# Antibody Fv design against an anti-sigma factor antagonist

## Target and site

The target is an anti-sigma factor antagonist, or possibly one domain of it, from an unclassified Bacteroidota organism. The site was a largely helical surface mixing hydrophobic, polar and charged side chains, bordered by loops.

Target sequence: MEIKTEKRDSVVILSVSGRIDVNISTQLEKEVVSNIESNNINIIVDCTNLDYISSSGLRVLLLGLKKTTALKGNFILCNLNKNIAEIFDISGFTSIFKICENVEQAINSLG

Starting Fv: VH: EVQLVQSGAEVKKPGASVKVSCKASGYKFTLFETHWVRQAPGQGLEWMGRIEPKYGETNYAQKFQGRVTMTRDTSISTAYMELSRLRSDDTAVYYCARQGLMYWGQGTLVTVSS VL: QSVLTQPPSVSEAPRQRVTISCSGSSSFIILDLAHWYQQLPGKAPKLLIYYDDYRRAGVSDRFSGSKSGTSASLAISGLQSEDEADYYCAAQESSSGDPVFGGGTKLTVL

Predicted starting complex, target first:
Amino acid sequence: MEIKTEKRDSVVILSVSGRIDVNISTQLEKEVVSNIESNNINIIVDCTNLDYISSSGLRVLLLGLKKTTALKGNFILCNLNKNIAEIFDISGFTSIFKICENVEQAINSLG
Amino acid sequence: EVQLVQSGAEVKKPGASVKVSCKASGYKFTLFETHWVRQAPGQGLEWMGRIEPKYGETNYAQKFQGRVTMTRDTSISTAYMELSRLRSDDTAVYYCARQGLMYWGQGTLVTVSS
Amino acid sequence: QSVLTQPPSVSEAPRQRVTISCSGSSSFIILDLAHWYQQLPGKAPKLLIYYDDYRRAGVSDRFSGSKSGTSASLAISGLQSEDEADYYCAAQESSSGDPVFGGGTKLTVL
């Protein structure tokens, strides 16, 4: 399980892997908030290796969306496997998040 | 269609325990938490806790820590909530709900009386 | 004080508009992701509005949600007798993400 941060030009890529339980949700929140407070308001969450996400983790993603939107930034999710995509769909995320196939598509959408 | 069907009403004496079941259908039970919420007569909604069904991880509201146990049987897509050392103010309707709290069971009335 | 605060009751005449408020502490409850439930007598709660202002499919557009600062609101226009119910706001506790419900508001259509 790991959260990795990578900066590419004006975009921060947060790569999440394994299980996002309550403890990891706290770490993810710190990464999201610290980046936004450092004026990195375009954030891509790369879910390539994400296997599970708790309600606590979903809350962090929603918080990131709300904070970046308030600053006229972007919060994009990508690389969802079938199970994660189903969790997001039923949780209403497909109505409110931009979801891209991969990191390159997400970067390109920021035109 | 998503359904959560709960076990029937129960009458218990103080000091006893109750175990309410919640059978899920219409979705992949192992993908979603099951939450439990109760409502005493004439009162508001009170969140009790949740269980992640694949690995059995639980989180309980502090008020119920030590008295509540949430479990599940993934082979029959059923979640359970057990409340021990019952007292009269535990009289309430107990609901299960799927993660996101968009789909709720019909509720189970538990009456605790001497 | 650590809970979501709603007025205990509101009332308004048929075909009018009513607003139900929900407020919480910004240091304890993040209200940016408020949800609204309708509960008819003897029934389970029914989700109407999620994530502040998104309406659940099948819910009448007479129902709308909004947010201002640390306060969220549910508005119901064109009031009908069928709207008489208890209404609950919900949010997440800031440190755990656990659901927190407001105390509920009884709506009477006079």
């Amino acid at each position: 399980m790991e959260i990795k941060t990578e900066k590419r030009d004006s975009v921060v890529i947060l790569s999440v892997s394994g299980r996002i339980d309550v403890n990891i949700s706290t770490q993810l929140e710190k990464e999201v908030v610290s980046n936004i407070e450092s004026n990195n308001i375009n954030i891509i969450v790369d879910c390539t290796n994400l296997d599970y996400i708790s309600s606590s983790g979903l809350r962090v993603l929603l918080l990131g969306l709300k904070k970046t939107t308030a600053l006229k930034g972007n919060f994009i999710l990508c690389n969802l496997n079938k199970n994660i995509a189903e969790i997001f769909d039923i949780s209403g995320f497909t109505s409110i998040f931009k979801i891209c196939e991969n990191v390159e598509q997400a970067i390109n959408s920021l035109g | 269609e998503v359904q959560l069907v709960q076990s029937g009403a129960e009458v218990k004496k103080p000091g006893a325990s109750v175990k309410v079941s919640c059978k899920a259908s219409g979705y992949k039970f192992t993908l979603f938490e099951t939450h439990w919420v109760r409502q005493a007569p004439g009162q508001g909604l009170e969140w009790m806790g949740r269980i992640e069904p694949k690995y059995g991880e639980t989180n309980y509201a502090q008020k119920f820590q030590g008295r509540v146990t949430m479990t599940r049987d993934t082979s029959i897509s059923t979640a359970y909530m057990e409340l021990s050392r019952l007292r009269s103010d535990d009289t309430a309707v107990y609901y299960c709900a799927r993660q996101g709290l968009m789909y709720w069971g019909q509720g189970t009335l538990v009456t605790v009386s001497s | 004080q650590s809970v979501l605060t709603q007025p205990p009751s509101v009332s308004e005449a048929p075909r009018q508009r009513v607003t139900i408020s929900c407020s919480g502490s910004s240091s304890f409850i993040i209200l940016d992701l408020a949800h609204w439930y309708q509960q008819l007598p003897g029934k389970a709660p029914k989700l109407l509005i999620y994530y502040d202002d998104y309406r659940r499919a099948g819910v009448s557009d007479r129902f709308s949600g909004s947010k201002s600062g640390t306060s969220a609101s549910l508005a119901i226009s064109g009031l009908q007798s069928e709207d008489e119910a208890d209404y609950y706001c919900a949010a997440q506790e800031s440190s755990s993400g656990d659901p927190v419900f407001g105390g509920g508001t009884k709506l009477t259509v006079l």

Numbering runs sequentially along each chain, without an antibody scheme. All structures and binding effects here were computed, not measured. Each variant was made from and compared with the template, the best design up to that point.

## CDR-H2 and the light-chain loops

The variant with heavy-chain Y55S and light-chain S96T was predicted to be a far worse binder than the template. Heavy-chain Tyr55 had rested against target Arg19, and light-chain Ser96 had made a backbone hydrogen bond to target Ser56. The variant had no reliable pose, leaving the cause unresolved.

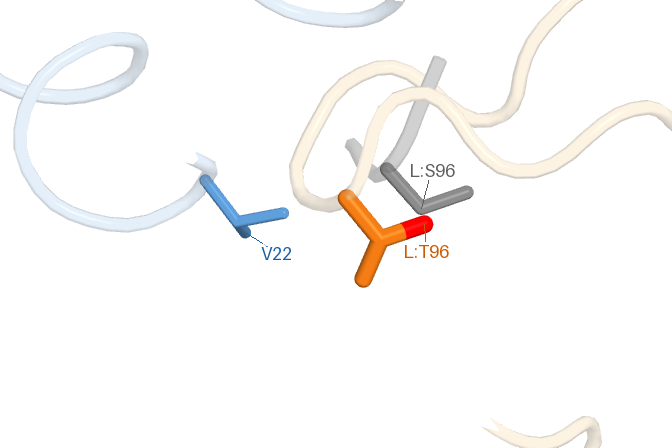
Light-chain S96T near target Val22, with the old side chain gray, the new one orange and target residues blue. Throughout, dashed lines are the polar contacts of just the one model drawn; the text counts only contacts that most of the models share.

Light-chain Y54L seemed to help predicted binding and was carried forward. The tyrosine had lain against target Ile96, whereas leucine only grazed target Ser95 and Ile96. Heavy-chain Gln99 gained contact with target Ile90, so the benefit may have been indirect.

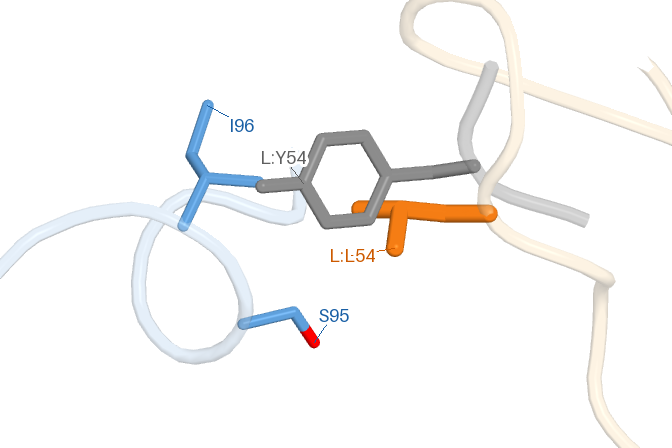
Light-chain Y54L beside target Ser95 and Ile96.

Where heavy-chain N59M and light-chain L31I and Y51S were made, predicted affinity was roughly preserved, and the template stayed. The methionine made fuller contact with target Val22, while light-chain position 31 lost its backbone hydrogen bond to target Lys66. The serine reached target Gly92 but gave up the tyrosine's contacts with target Ser91 and Ile96. The pose shifted, and gains and losses may have cancelled.

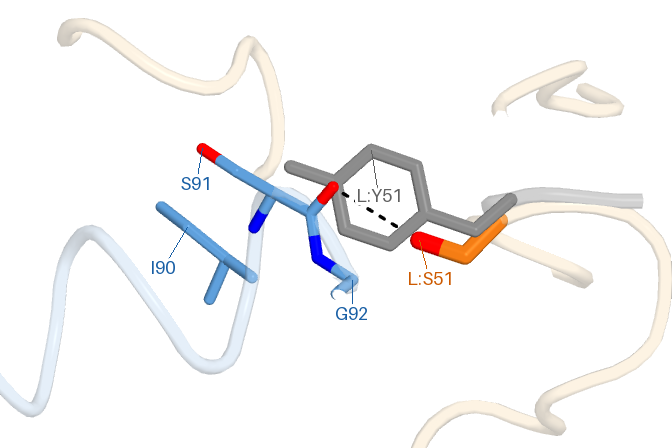
Light-chain Y51S near target Ile90, Ser91 and Gly92, with the old binder laid onto the new pose.

Heavy-chain E52D came together with light-chain L33F and S96M, and the computed outcome was a steep decline. In the template, heavy-chain Glu52 touched target Tyr52, light-chain Leu33 met target Leu62, and light-chain Ser96 brushed target Ser56 and Arg59. No dependable pose emerged to show which mutation mattered.

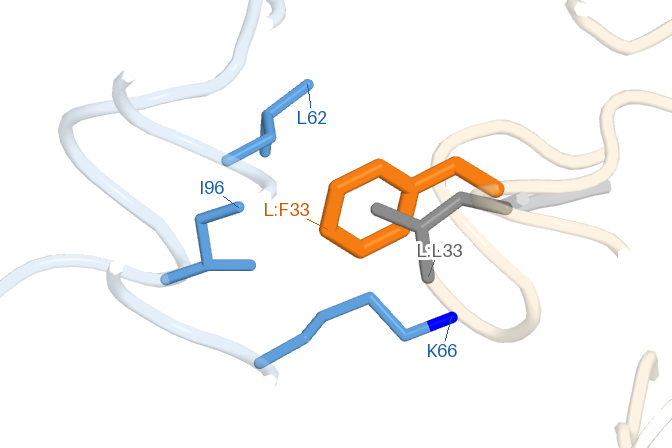
Light-chain L33F near target Leu62, Lys66 and Ile96, with the variant laid onto the earlier pose.

## CDR-H1 and the Asn83–Ile90 helix

With heavy-chain K28R and light-chain E93D and P99E, the modelled hold on the target tightened, making this the template. The lysine had only skimmed target Asn83. Arginine, whose guanidinium can engage several partners, hydrogen-bonded to it and formed a salt bridge with target Glu86. Neither new light-chain residue made much contact, but the pose shifted and light-chain Leu33 gained target Arg59 and Leu63, so the arginine could not take sole credit.

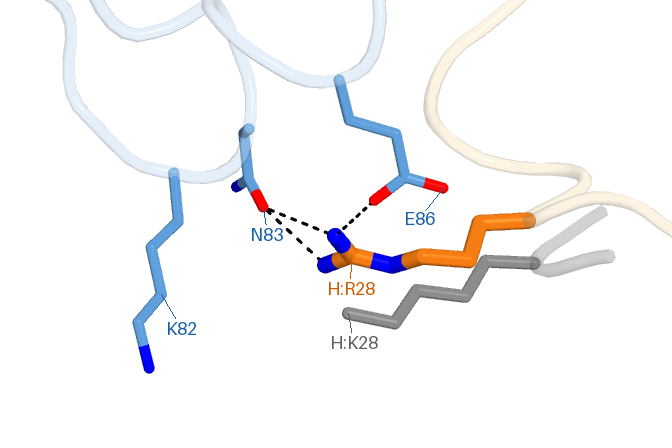
Heavy-chain K28R beside target Lys82, Asn83 and Glu86.

The heavy-chain L31R and F32Y variant was a far worse predicted binder than the template. The new arginine bonded to target Asn83 and Glu86, while heavy-chain Arg28 lost its Asn83 hydrogen bond, suggesting competition between them. Both mutated positions also lost contact with target Ile87, which the more polar side chains may have suited poorly.

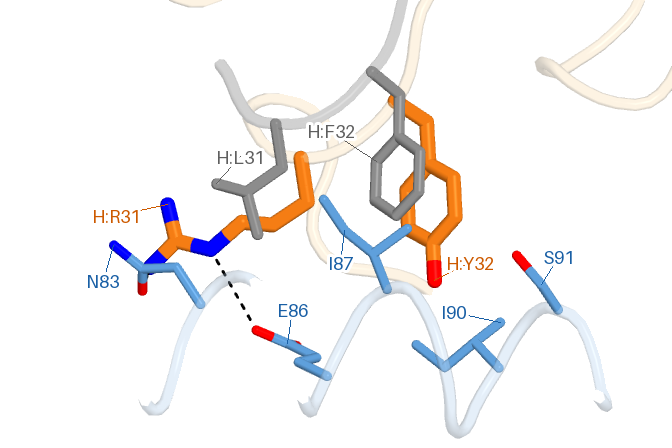
Heavy-chain L31R and F32Y along target Asn83, Glu86, Ile87 and Ile90.

Heavy-chain F32V and Y55R appeared to help computed binding, and both were kept. The smaller valine retained the phenylalanine's contacts with target Ile87 and Ile90, and heavy-chain Arg98 gained a hydrogen bond to the Ile90 backbone. The new arginine lay against target Arg19 as tyrosine had, despite their like charges. Neither mutation was tested alone.

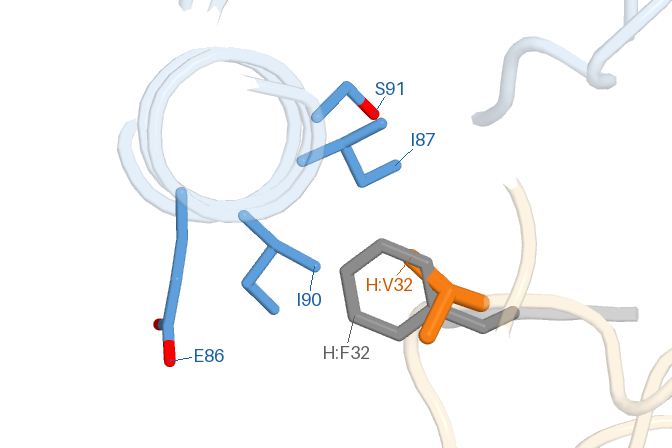
Heavy-chain F32V near target Glu86, Ile87, Ile90 and Ser91.

## The face from Ser55 to Lys66

Where light-chain Q92L was made, predicted affinity slipped, and the mutation was dropped. Glutamine had hydrogen-bonded to target Ser56 and nestled against it and Arg59, but leucine scarcely reached either. This polar patch probably needed the amide, whose loss new contacts elsewhere did not offset.

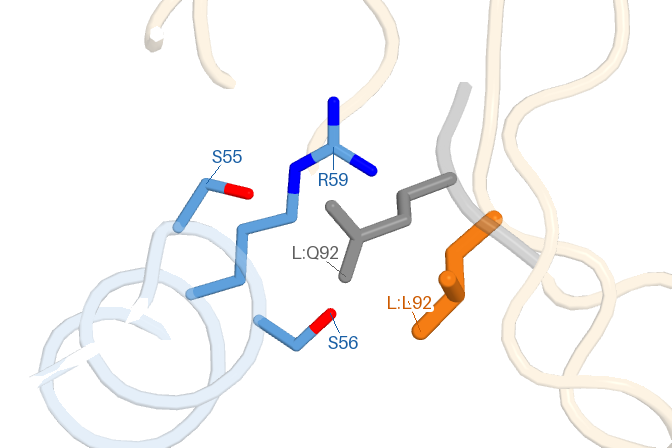
Light-chain Q92L facing target Ser55, Ser56 and Arg59.

Pairing heavy-chain R50H with light-chain S94Y brought a decline in modelled binding, so neither was kept. The tyrosine improved on serine's glancing contacts, hydrogen-bonding to target Arg59 and reaching Leu63. However, the shorter histidine lost the arginine's hydrogen bond to target Ser55. That loss was an uncertain explanation, because the bond was not a constant feature of the templates.

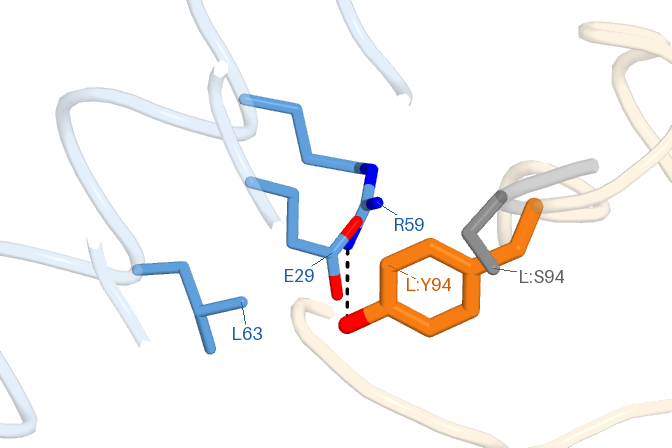
Light-chain S94Y near target Glu29, Arg59 and Leu63.

With light-chain Y51K and G97F, the predicted hold loosened, and the template stood. Lysine kept the tyrosine's contacts with target Leu62 and Phe93 but lost the backbone hydrogen bond to target Lys66. Phenylalanine, unlike glycine, spread across target Ser25, Ser56, Arg59 and Val60. The light-chain Asp53 salt bridge to Lys66 and the light-chain Gln92 hydrogen bond to Ser56 disappeared, perhaps outweighing the added surface.

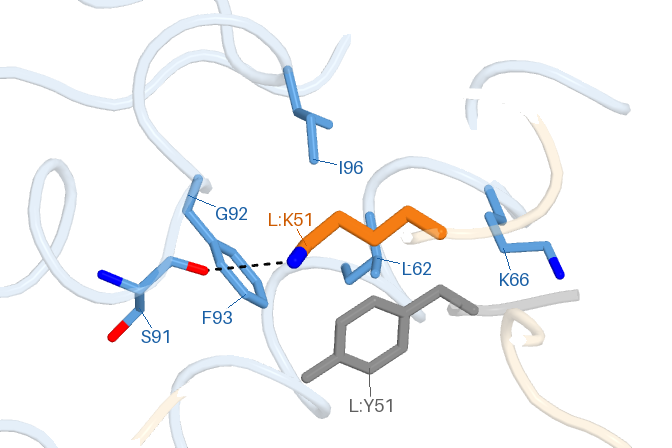
Light-chain Y51K among target Leu62, Lys66, Phe93 and Ile96.

The variant combining heavy-chain T30I and M102D with light-chain L54Y was predicted to bind better and became the template. Leucine had met target Ile96, while the restored tyrosine also covered target Leu62 and Lys66. Heavy-chain position 30 stayed out of contact, and the new aspartate only grazed target Ile90. Since removing this tyrosine had helped earlier, its value may have depended on the pose and accompanying mutations.

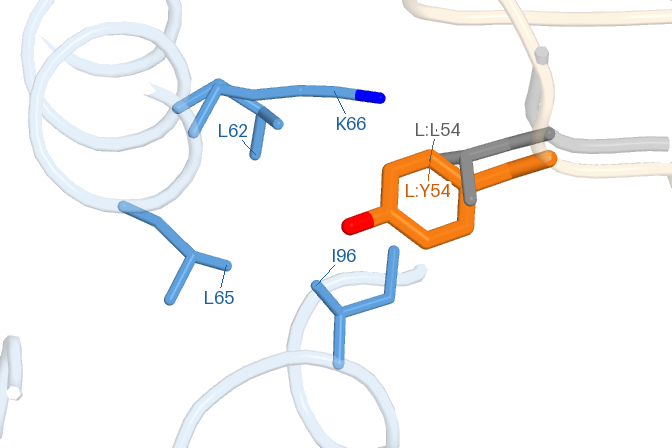
Light-chain L54Y beside target Leu62, Leu65, Lys66 and Ile96.

## CDR-H1, CDR-H2, CDR-L1 and CDR-L3

Heavy-chain L31D, V32N and R50N seemed about neutral for predicted binding and were not adopted. The polar replacements weakened the leucine's contacts with target Asn83 and Glu86 and lost the valine's with Ile90. Heavy-chain position 50 went from slight contact to no steady contact. Heavy-chain Arg28 traded its Glu86 salt bridge for a backbone hydrogen bond, and heavy-chain Val2 reached Ile90, possibly compensating.

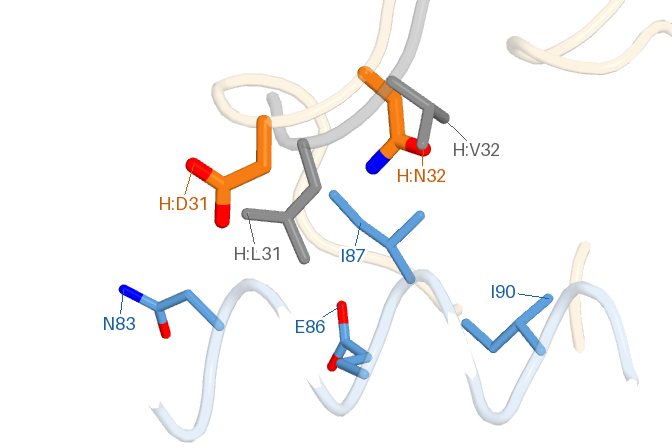
Heavy-chain L31D and V32N near target Asn83, Glu86, Ile87 and Ile90.

Where heavy-chain E52Y and light-chain Q92N and S96Y were made, computed affinity fell sharply. The heavy-chain tyrosine still touched target Tyr52 but could not replace glutamate's salt bridge to target Arg19. Asparagine, shorter than glutamine, lost the hydrogen bonds to target Ser55 and Ser56. The light-chain tyrosine found no steady partner where serine had brushed target Val22. The lost polar bonds plausibly contributed.

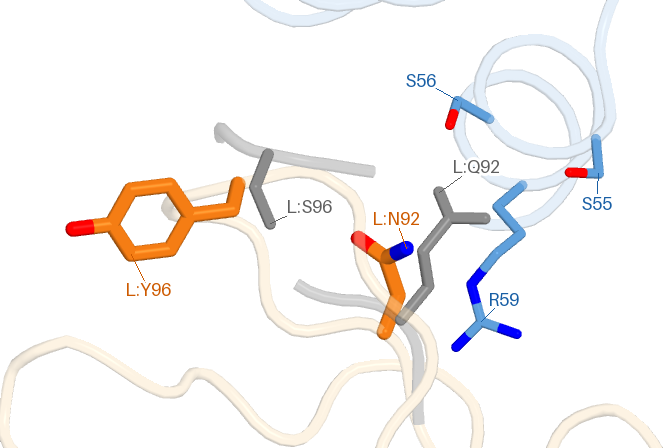
Light-chain Q92N and S96Y near target Ser55, Ser56 and Arg59.

Heavy-chain V32T was combined with light-chain L33K, and the predicted outcome was a large decline. Threonine kept valine's contact with target Ile90. The leucine had lain against target Arg59, Leu63 and Lys66, whereas lysine put a positive charge beside Arg59. Light-chain Tyr51, Asp53 and Tyr54 also lost their links to Lys66, so repulsion may have unsettled this basic patch.

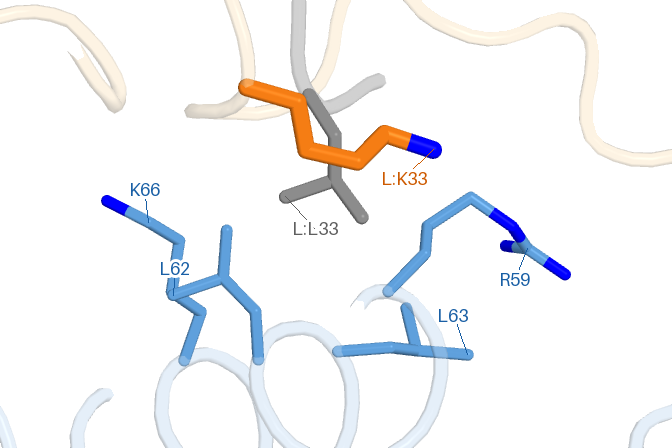
Light-chain L33K among target Arg59, Leu62, Leu63 and Lys66.

With heavy-chain E33D and light-chain D32N and S95F, the modelled hold weakened, leaving the template in place. Glutamate had hydrogen-bonded to the backbone and side chain of target Ser55, but the shorter aspartate bonded to target Tyr52 instead. Both light-chain positions had only marginal contacts before and after, so lost reach to Ser55 was a likely contributor.

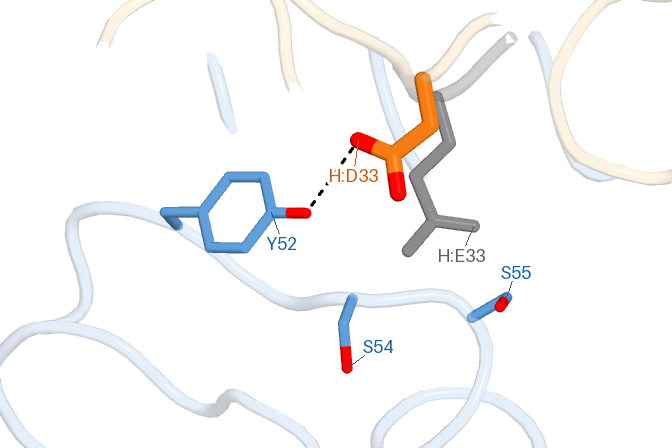
Heavy-chain E33D near target Tyr52, Ser54 and Ser55.

## The resulting interface

The best design carried heavy-chain K28R, T30I, F32V, Y55R and M102D and light-chain E93D and P99E, with light-chain Tyr54 restored. It was predicted to bind far better than the starting Fv, with a confidently modelled interface.

Final Fv: VH: EVQLVQSGAEVKKPGASVKVSCKASGYRFILVETHWVRQAPGQGLEWMGRIEPKRGETNYAQKFQGRVTMTRDTSISTAYMELSRLRSDDTAVYYCARQGLDYWGQGTLVTVSS VL: QSVLTQPPSVSEAPRQRVTISCSGSSSFIILDLAHWYQQLPGKAPKLLIYYDDYRRAGVSDRFSGSKSGTSASLAISGLQSEDEADYYCAAQDSSSGDEVFGGGTKLTVL

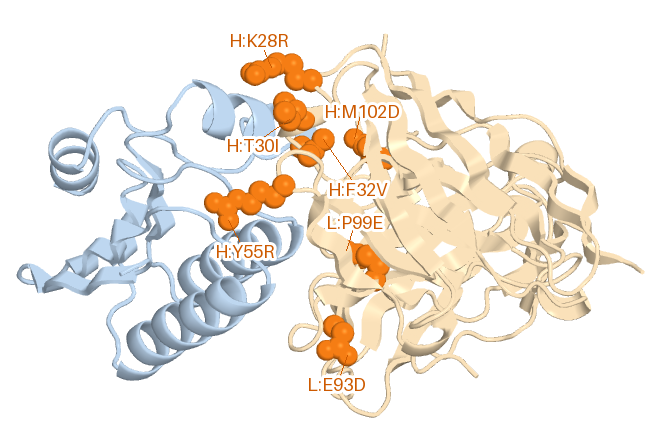
The final complex, with the target pale blue, the binder pale orange and side chains that differ from the start as orange spheres.

On the heavy chain, the predictions favored Arg28 against target Asn83 and Glu86, Glu33 reaching target Ser55, and acidic Glu52 and Glu57 beside target Arg19. Leu31 and Val32 suited the helix bearing target Ile90, although polar replacements were tolerated in one combination.

On the light chain, they favored Gln92, long and polar enough to bond to target Ser55 and Ser56, and uncharged Leu33 against target Arg59 and Leu63. Asp53 paired with target Lys66, while Tyr51 and Tyr54 covered target Leu62, Phe93 and Ile96, though tyrosine was not indispensable at either position.

The predictions argued against shortening the side chains that reached target Ser55 and Ser56, adding lysine near target Arg59 and Lys66, or placing a second arginine at heavy-chain position 31. Every variant that enlarged light-chain Ser96 also fared far worse. Apart from those at light-chain positions 54 and 92, these preferences rested on combined mutations and remained inferences.